The target is a transposase IS200-like domain-containing protein from Bacteroidota.

Target sequence: MVKSYHIEFFTATIFKWQNLLIDKHKSIIIESLRWLVKNKRCKIYGFVIMPNHIHLLWKIEDDVERNSVQGALLNYTAHEFKKQLNNQELSAYKVNAKDRLFQFWQKNHMVKECWSEPFIEEKLIYMHNNPIQKHWKLCDSPENYYWSSSSFYESQESPFDFLTHYKE

Starting minibinder sequence: MTEEERKIKVELADPNNTDEGRAVIRTRGEAYEVVLGEVSEEAWEALDRLLLGFVDDGEPAEPTEREERVLERLIREVSQ

All structures and binding outcomes described here come from computation, not from experiment.

The first design carries Trp44Phe and scores below the starting binder, which remains the parent, meaning the best sequence so far. In the binder's helix, Trp44 rests against target Lys16, Trp17 and Gln106. With the smaller ring, the binder cannot be placed reliably on the target, so its new contacts are unknown.

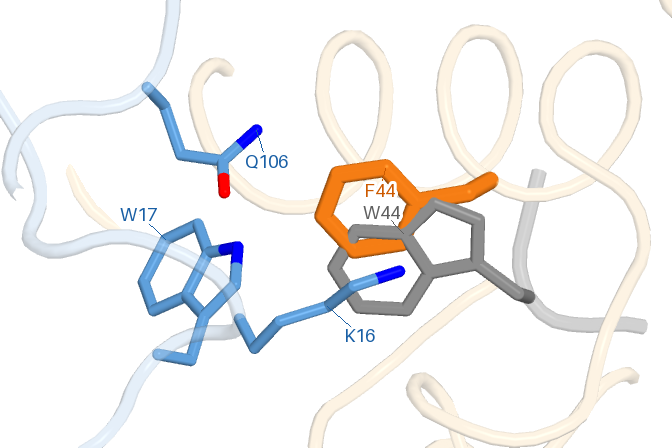
Trp44Phe, with the old side chain in gray, the new one in orange, and target Lys16, Trp17 and Gln106 in blue. These views use one predicted model apiece and draw its polar contacts as dashes; the text goes by what most predictions agree on, which may be fewer bonds.

With Asp14Pro, predicted affinity rises sharply, and this design becomes the parent. The loop residue only grazes target His135 before and after, and binder Thr18 loses a backbone hydrogen bond to target Asn19, so contacts do not explain the gain. Proline restricts backbone rotation and may hold the loop in a useful shape.

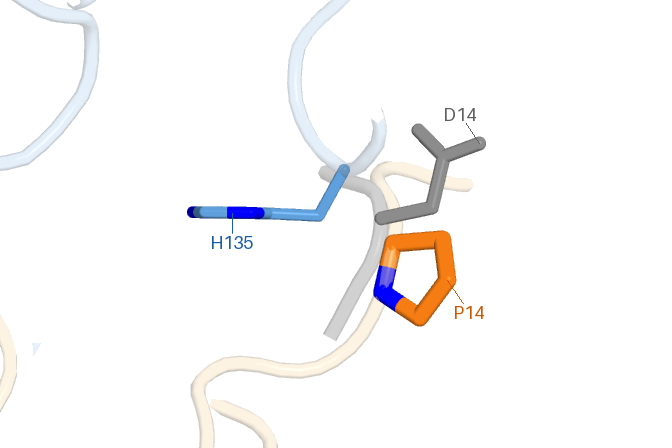
Asp14Pro beside target His135.

Asp19His is expected to reduce affinity greatly and is set aside. Either loop residue forms a backbone-to-backbone hydrogen bond with target Asn19. The variant even adds a backbone hydrogen bond from binder Glu20 to that asparagine and a salt bridge from binder Asp57 to target Lys123. These contacts leave the loss unexplained, although aspartate may help shape the loop.

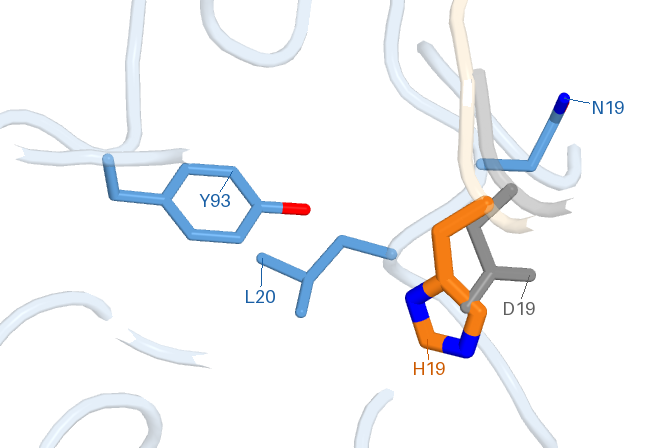
Asp19His with target Asn19, Leu20 and Tyr93.

Trp44Phe, now made alongside Pro14, strengthens the modelled interaction and is carried forward. Phenylalanine lies against target Lys16, Trp17 and Gln106 just as tryptophan does, so no new partner accounts for the gain. This design differs from the first only at position 14, showing that a substitution's predicted effect can reverse with the sequence around it.

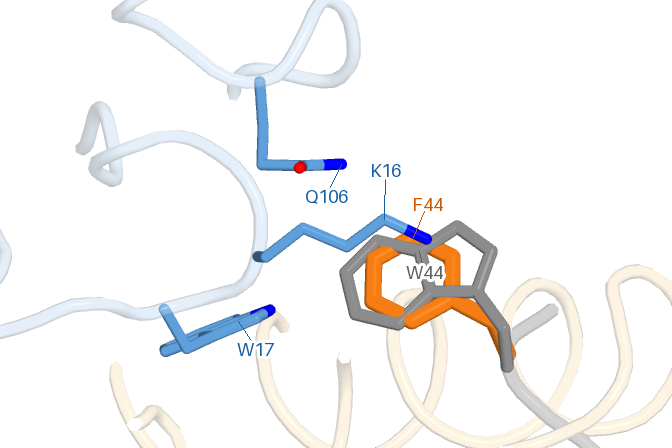
Trp44Phe among target Lys16, Trp17 and Gln106.

The pair Leu12Ala and Leu52Ile scores far below the parent. On the binder's strand, Leu12 touches target Trp17, while helical Leu52 meets target Trp17, Asn108, His109 and Met110. Neither replacement keeps a stable contact. The binder shifts, and its Asp56 stops packing against target Phe9 and Lys112. Lost hydrophobic fit is a likely cause, but the two effects cannot be separated.

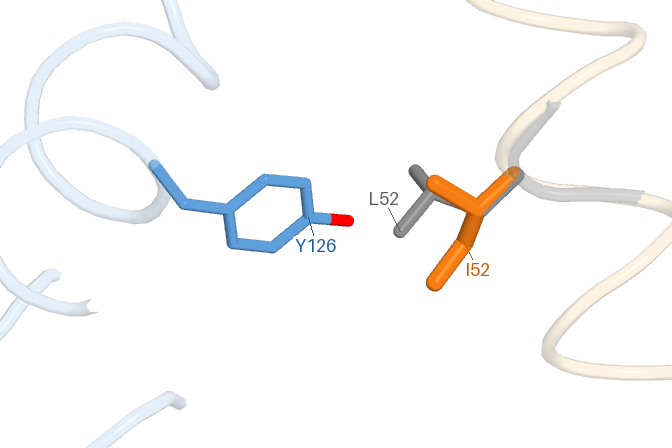
Leu52Ile with target Tyr126, the parent binder overlaid on the variant's pose.

Predicted affinity falls steeply with Leu12Glu, and the parent is retained. The leucine lies against target Trp17, whereas the glutamate variant has no dependable bound arrangement. A carboxylate is costly to remove from water and is probably a poor partner for the largely nonpolar indole.

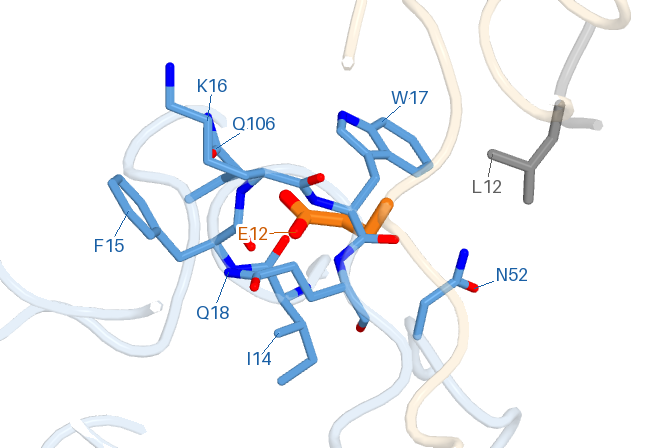
Leu12Glu overlaid on the parent's pose, with target residues including Lys16, Trp17, Gln18 and Asn52.

Phe44Tyr makes the modelled interaction weaker, so phenylalanine stays. Tyrosine preserves the contacts with target Lys16 and Trp17 and trades packing against target Gln106 for a hydrogen bond. Elsewhere, binder Asp48 loses its hydrogen bond to target Asn108, and binder Asp56 leaves target Phe9. The new bond apparently does not repay those losses.

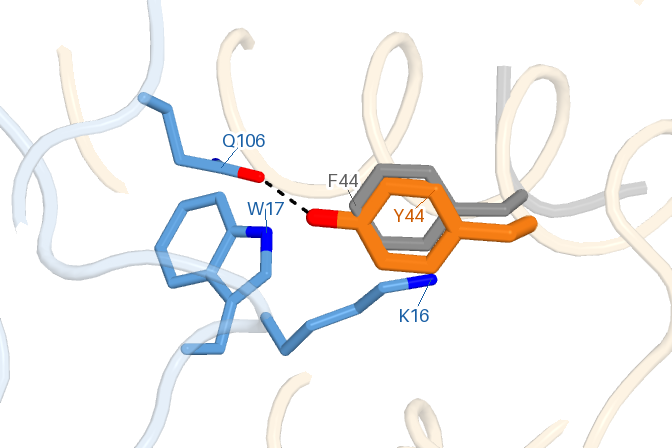
Phe44Tyr next to target Lys16, Trp17 and Gln106.

The Gly21Gln design scores far below the parent. This loop glycine only brushes target Lys16, Trp17 and Gln18, and glutamine presses against the latter two. Although binder Asp56 gains packing with target Thr11, binder Leu12 leaves target Trp17 and binder Asp19 loses its backbone bond to target Asn19. A bulky side chain here seems to displace its neighbours.

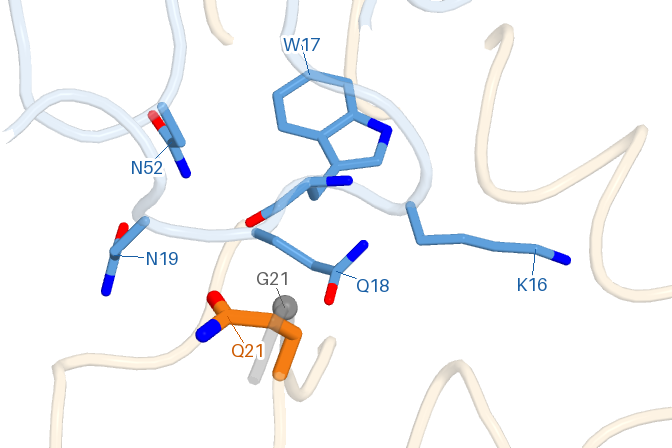
Gly21Gln with target Lys16, Trp17, Gln18, Asn19 and Asn52.

Combining Phe44Leu with Asp57Leu leaves predicted affinity about level, and neither is adopted. Leu44 keeps target Lys16 but gives up Trp17 and Gln106, while at helical position 57 a salt bridge to target Lys112 becomes a glancing touch. New packing of binder Leu36 against target Lys16 and binder Asp48 against target Gln106 may compensate.

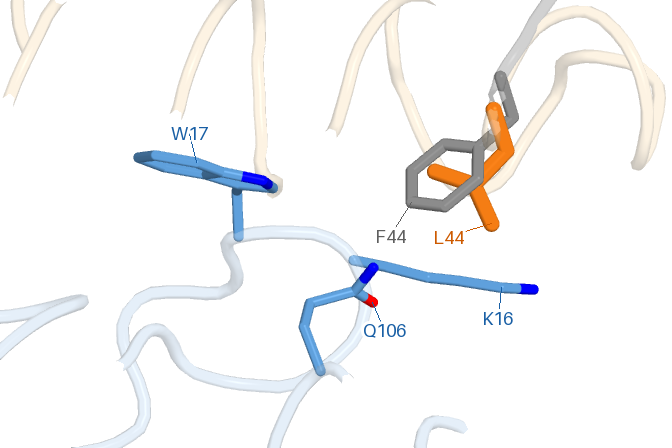
Phe44Leu beside target Lys16, Trp17 and Gln106.

Together, Leu51Phe and Leu52Thr are expected to reduce affinity severely, and both are dropped. These helical leucines each contact target Trp17, and Leu52 also reaches target Asn108, His109 and Met110. The variant yields no trustworthy docking. Crowding by phenylalanine, reduced nonpolar surface from threonine, or both could be responsible.

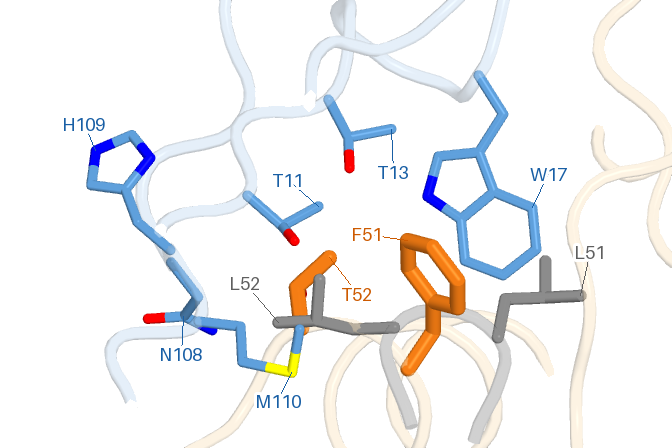
Leu51Phe and Leu52Thr with target Thr11, Thr13, Trp17, Asn108, His109 and Met110.

With Pro14Ser and Asp57Leu, the modelled interaction gets much weaker, and the parent stands. Its Pro14 now sits against target His135 and its Asp57 pairs with target Lys112, but the variant's placement is uncertain. Because Asp57Leu is tolerated alongside Phe44Leu, suspicion falls on the loss of proline, though this design does not isolate it.

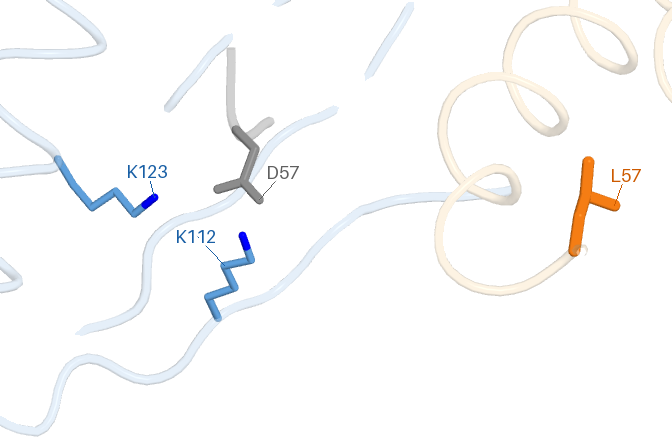
Asp57Leu overlaid on the parent's pose, near target Lys112 and Lys123.

Asp19Gly with Leu51Ala also scores far below the parent. Gly19 keeps the backbone bond to target Asn19, and Ala51 still touches target Trp17. Binder Pro14 and Pro15 even gain contacts with target Trp136 and Asn19, respectively. The contacts offer no clear explanation, but a looser loop or thinner cover over the indole could contribute.

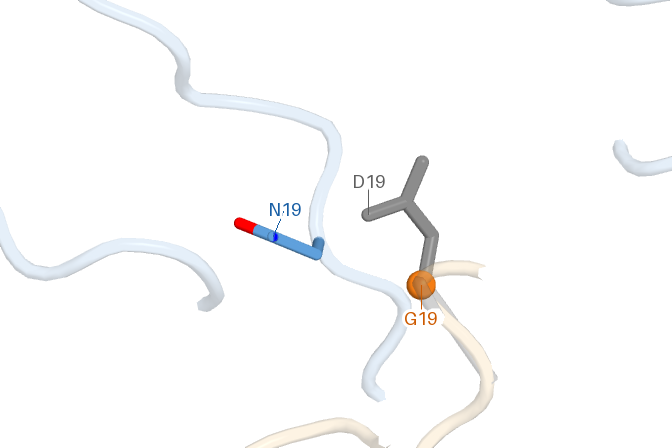
Asp19Gly opposite target Asn19.

Leu12Phe brings a large fall in predicted affinity and is not kept. The ring retains leucine's contact with target Trp17 and adds target His135, so the loss is not evident from its partners. This strand position may suit leucine's size and shape better than a rigid aromatic ring.

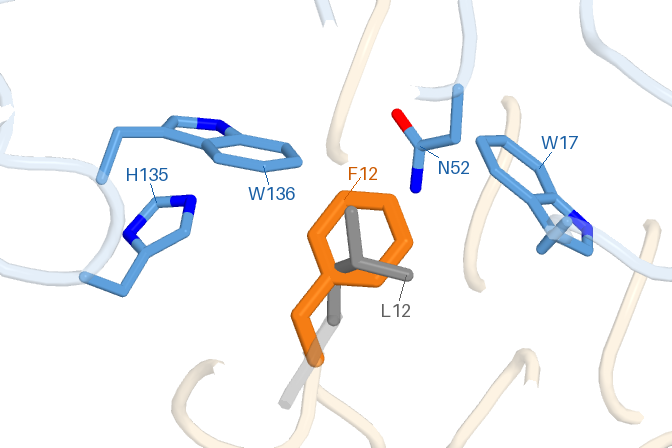
Leu12Phe among target Trp17, Asn52, His135 and Trp136.

Asp56Val and Asp57Asn are jointly expected to enhance affinity, and both enter the parent. In the helix, Asp56 contacts target Phe9, Met110 and Lys112, with a salt bridge to that lysine and a hydrogen bond to target Thr11. Valine instead packs against Thr11, Met110 and Lys112, while Asn57 hydrogen bonds to the lysine in place of Asp57's salt bridge. Binder Asp48 loses its bond to target Gln106, and binder Leu52 leaves target His109. Nonpolar packing may suit this patch better than paired charges, but neither substitution can be credited alone.

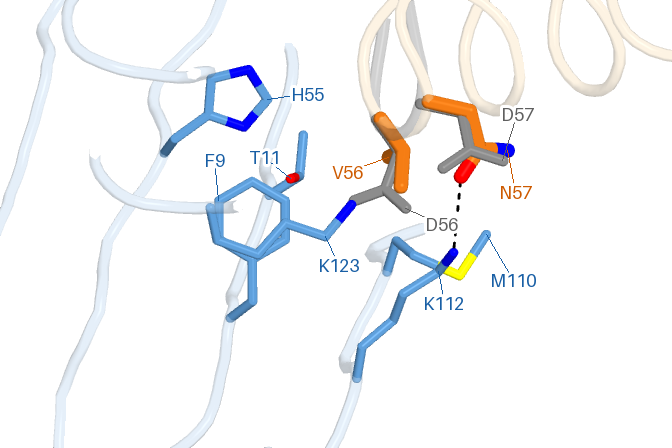
Asp56Val and Asp57Asn with target Phe9, Thr11, His55, Met110, Lys112 and Lys123.

Predicted affinity falls with Pro15Asp and Val55Ala, leaving the parent unchanged. In the loop, Asp15 keeps proline's contact with target Trp136 and adds a backbone bond to target His135. In the helix, Ala55 retains target Trp17 and backbone bonds to target His55 and Tyr126, but no longer reaches target His53. Binder Thr18 gains a backbone bond to target Asn19, and binder Val56 meets target Phe9. Reduced packing or loop rigidity may outweigh these additions.

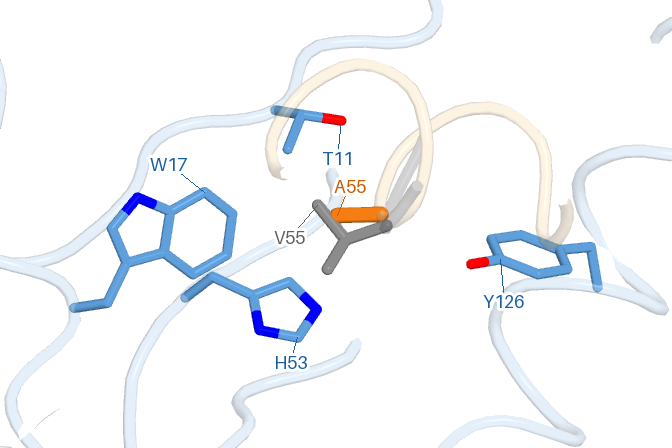
Val55Ala with target Thr11, Trp17, His53 and Tyr126.

Leu51Tyr scores far below the parent and is discarded. Like leucine, tyrosine touches target Trp17, and it adds a hydrogen bond to target Asn52. However, binder Leu12 and Phe44 both lose Trp17, and binder Pro15 loses target Trp136. The larger side chain probably pushes the surrounding interface apart.

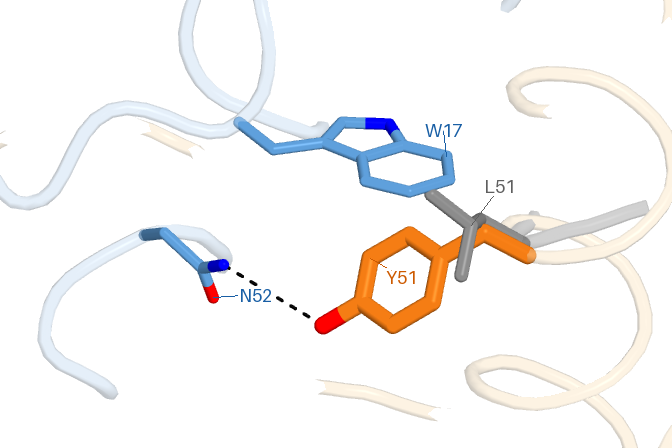
Leu51Tyr beside target Trp17 and Asn52.

The best design overall carries Asp14Pro, Trp44Phe, Asp56Val and Asp57Asn. It scores far above the starting binder, and its interface is predicted with confidence.

Final sequence: MTEEERKIKVELAPPNNTDEGRAVIRTRGEAYEVVLGEVSEEAFEALDRLLLGFVVNGEPAEPTEREERVLERLIREVSQ

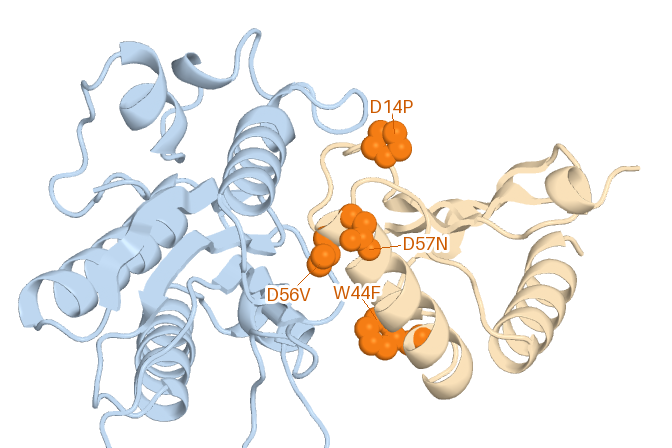
The whole final complex, with the target in pale blue, the binder in pale orange and side chains that differ from the start as orange spheres.

The predictions favor a binder that surrounds target Trp17 with closely fitted nonpolar side chains, here Leu12, Leu36, Phe44, Leu51 and Val55, while binder Asp48 hydrogen bonds to target Trp17 and Asn108. Leucine is preferred at positions 12 and 51. At 44, phenylalanine outscores tryptophan and tyrosine once Pro14 is present. Nearby, binder Leu52 and Val56 cover target Met110, and the neutral pair Val56 and Asn57 is favored over two aspartates beside target Lys112.

Around this core, binder Pro15 meets target Trp136, binder Leu12 and Phe54 meet target His135, and the backbone at binder Val55 and Gly58 bonds to target Tyr126. The binder's loop fares best with proline at 14, glycine at 21 and aspartate at 19, whose backbone pairs with target Asn19. The models argue against negative charge at 12, aromatic bulk at 12 or 51, a large side chain at 21, and extra hydrogen bonds that come at the expense of packing around target Trp17.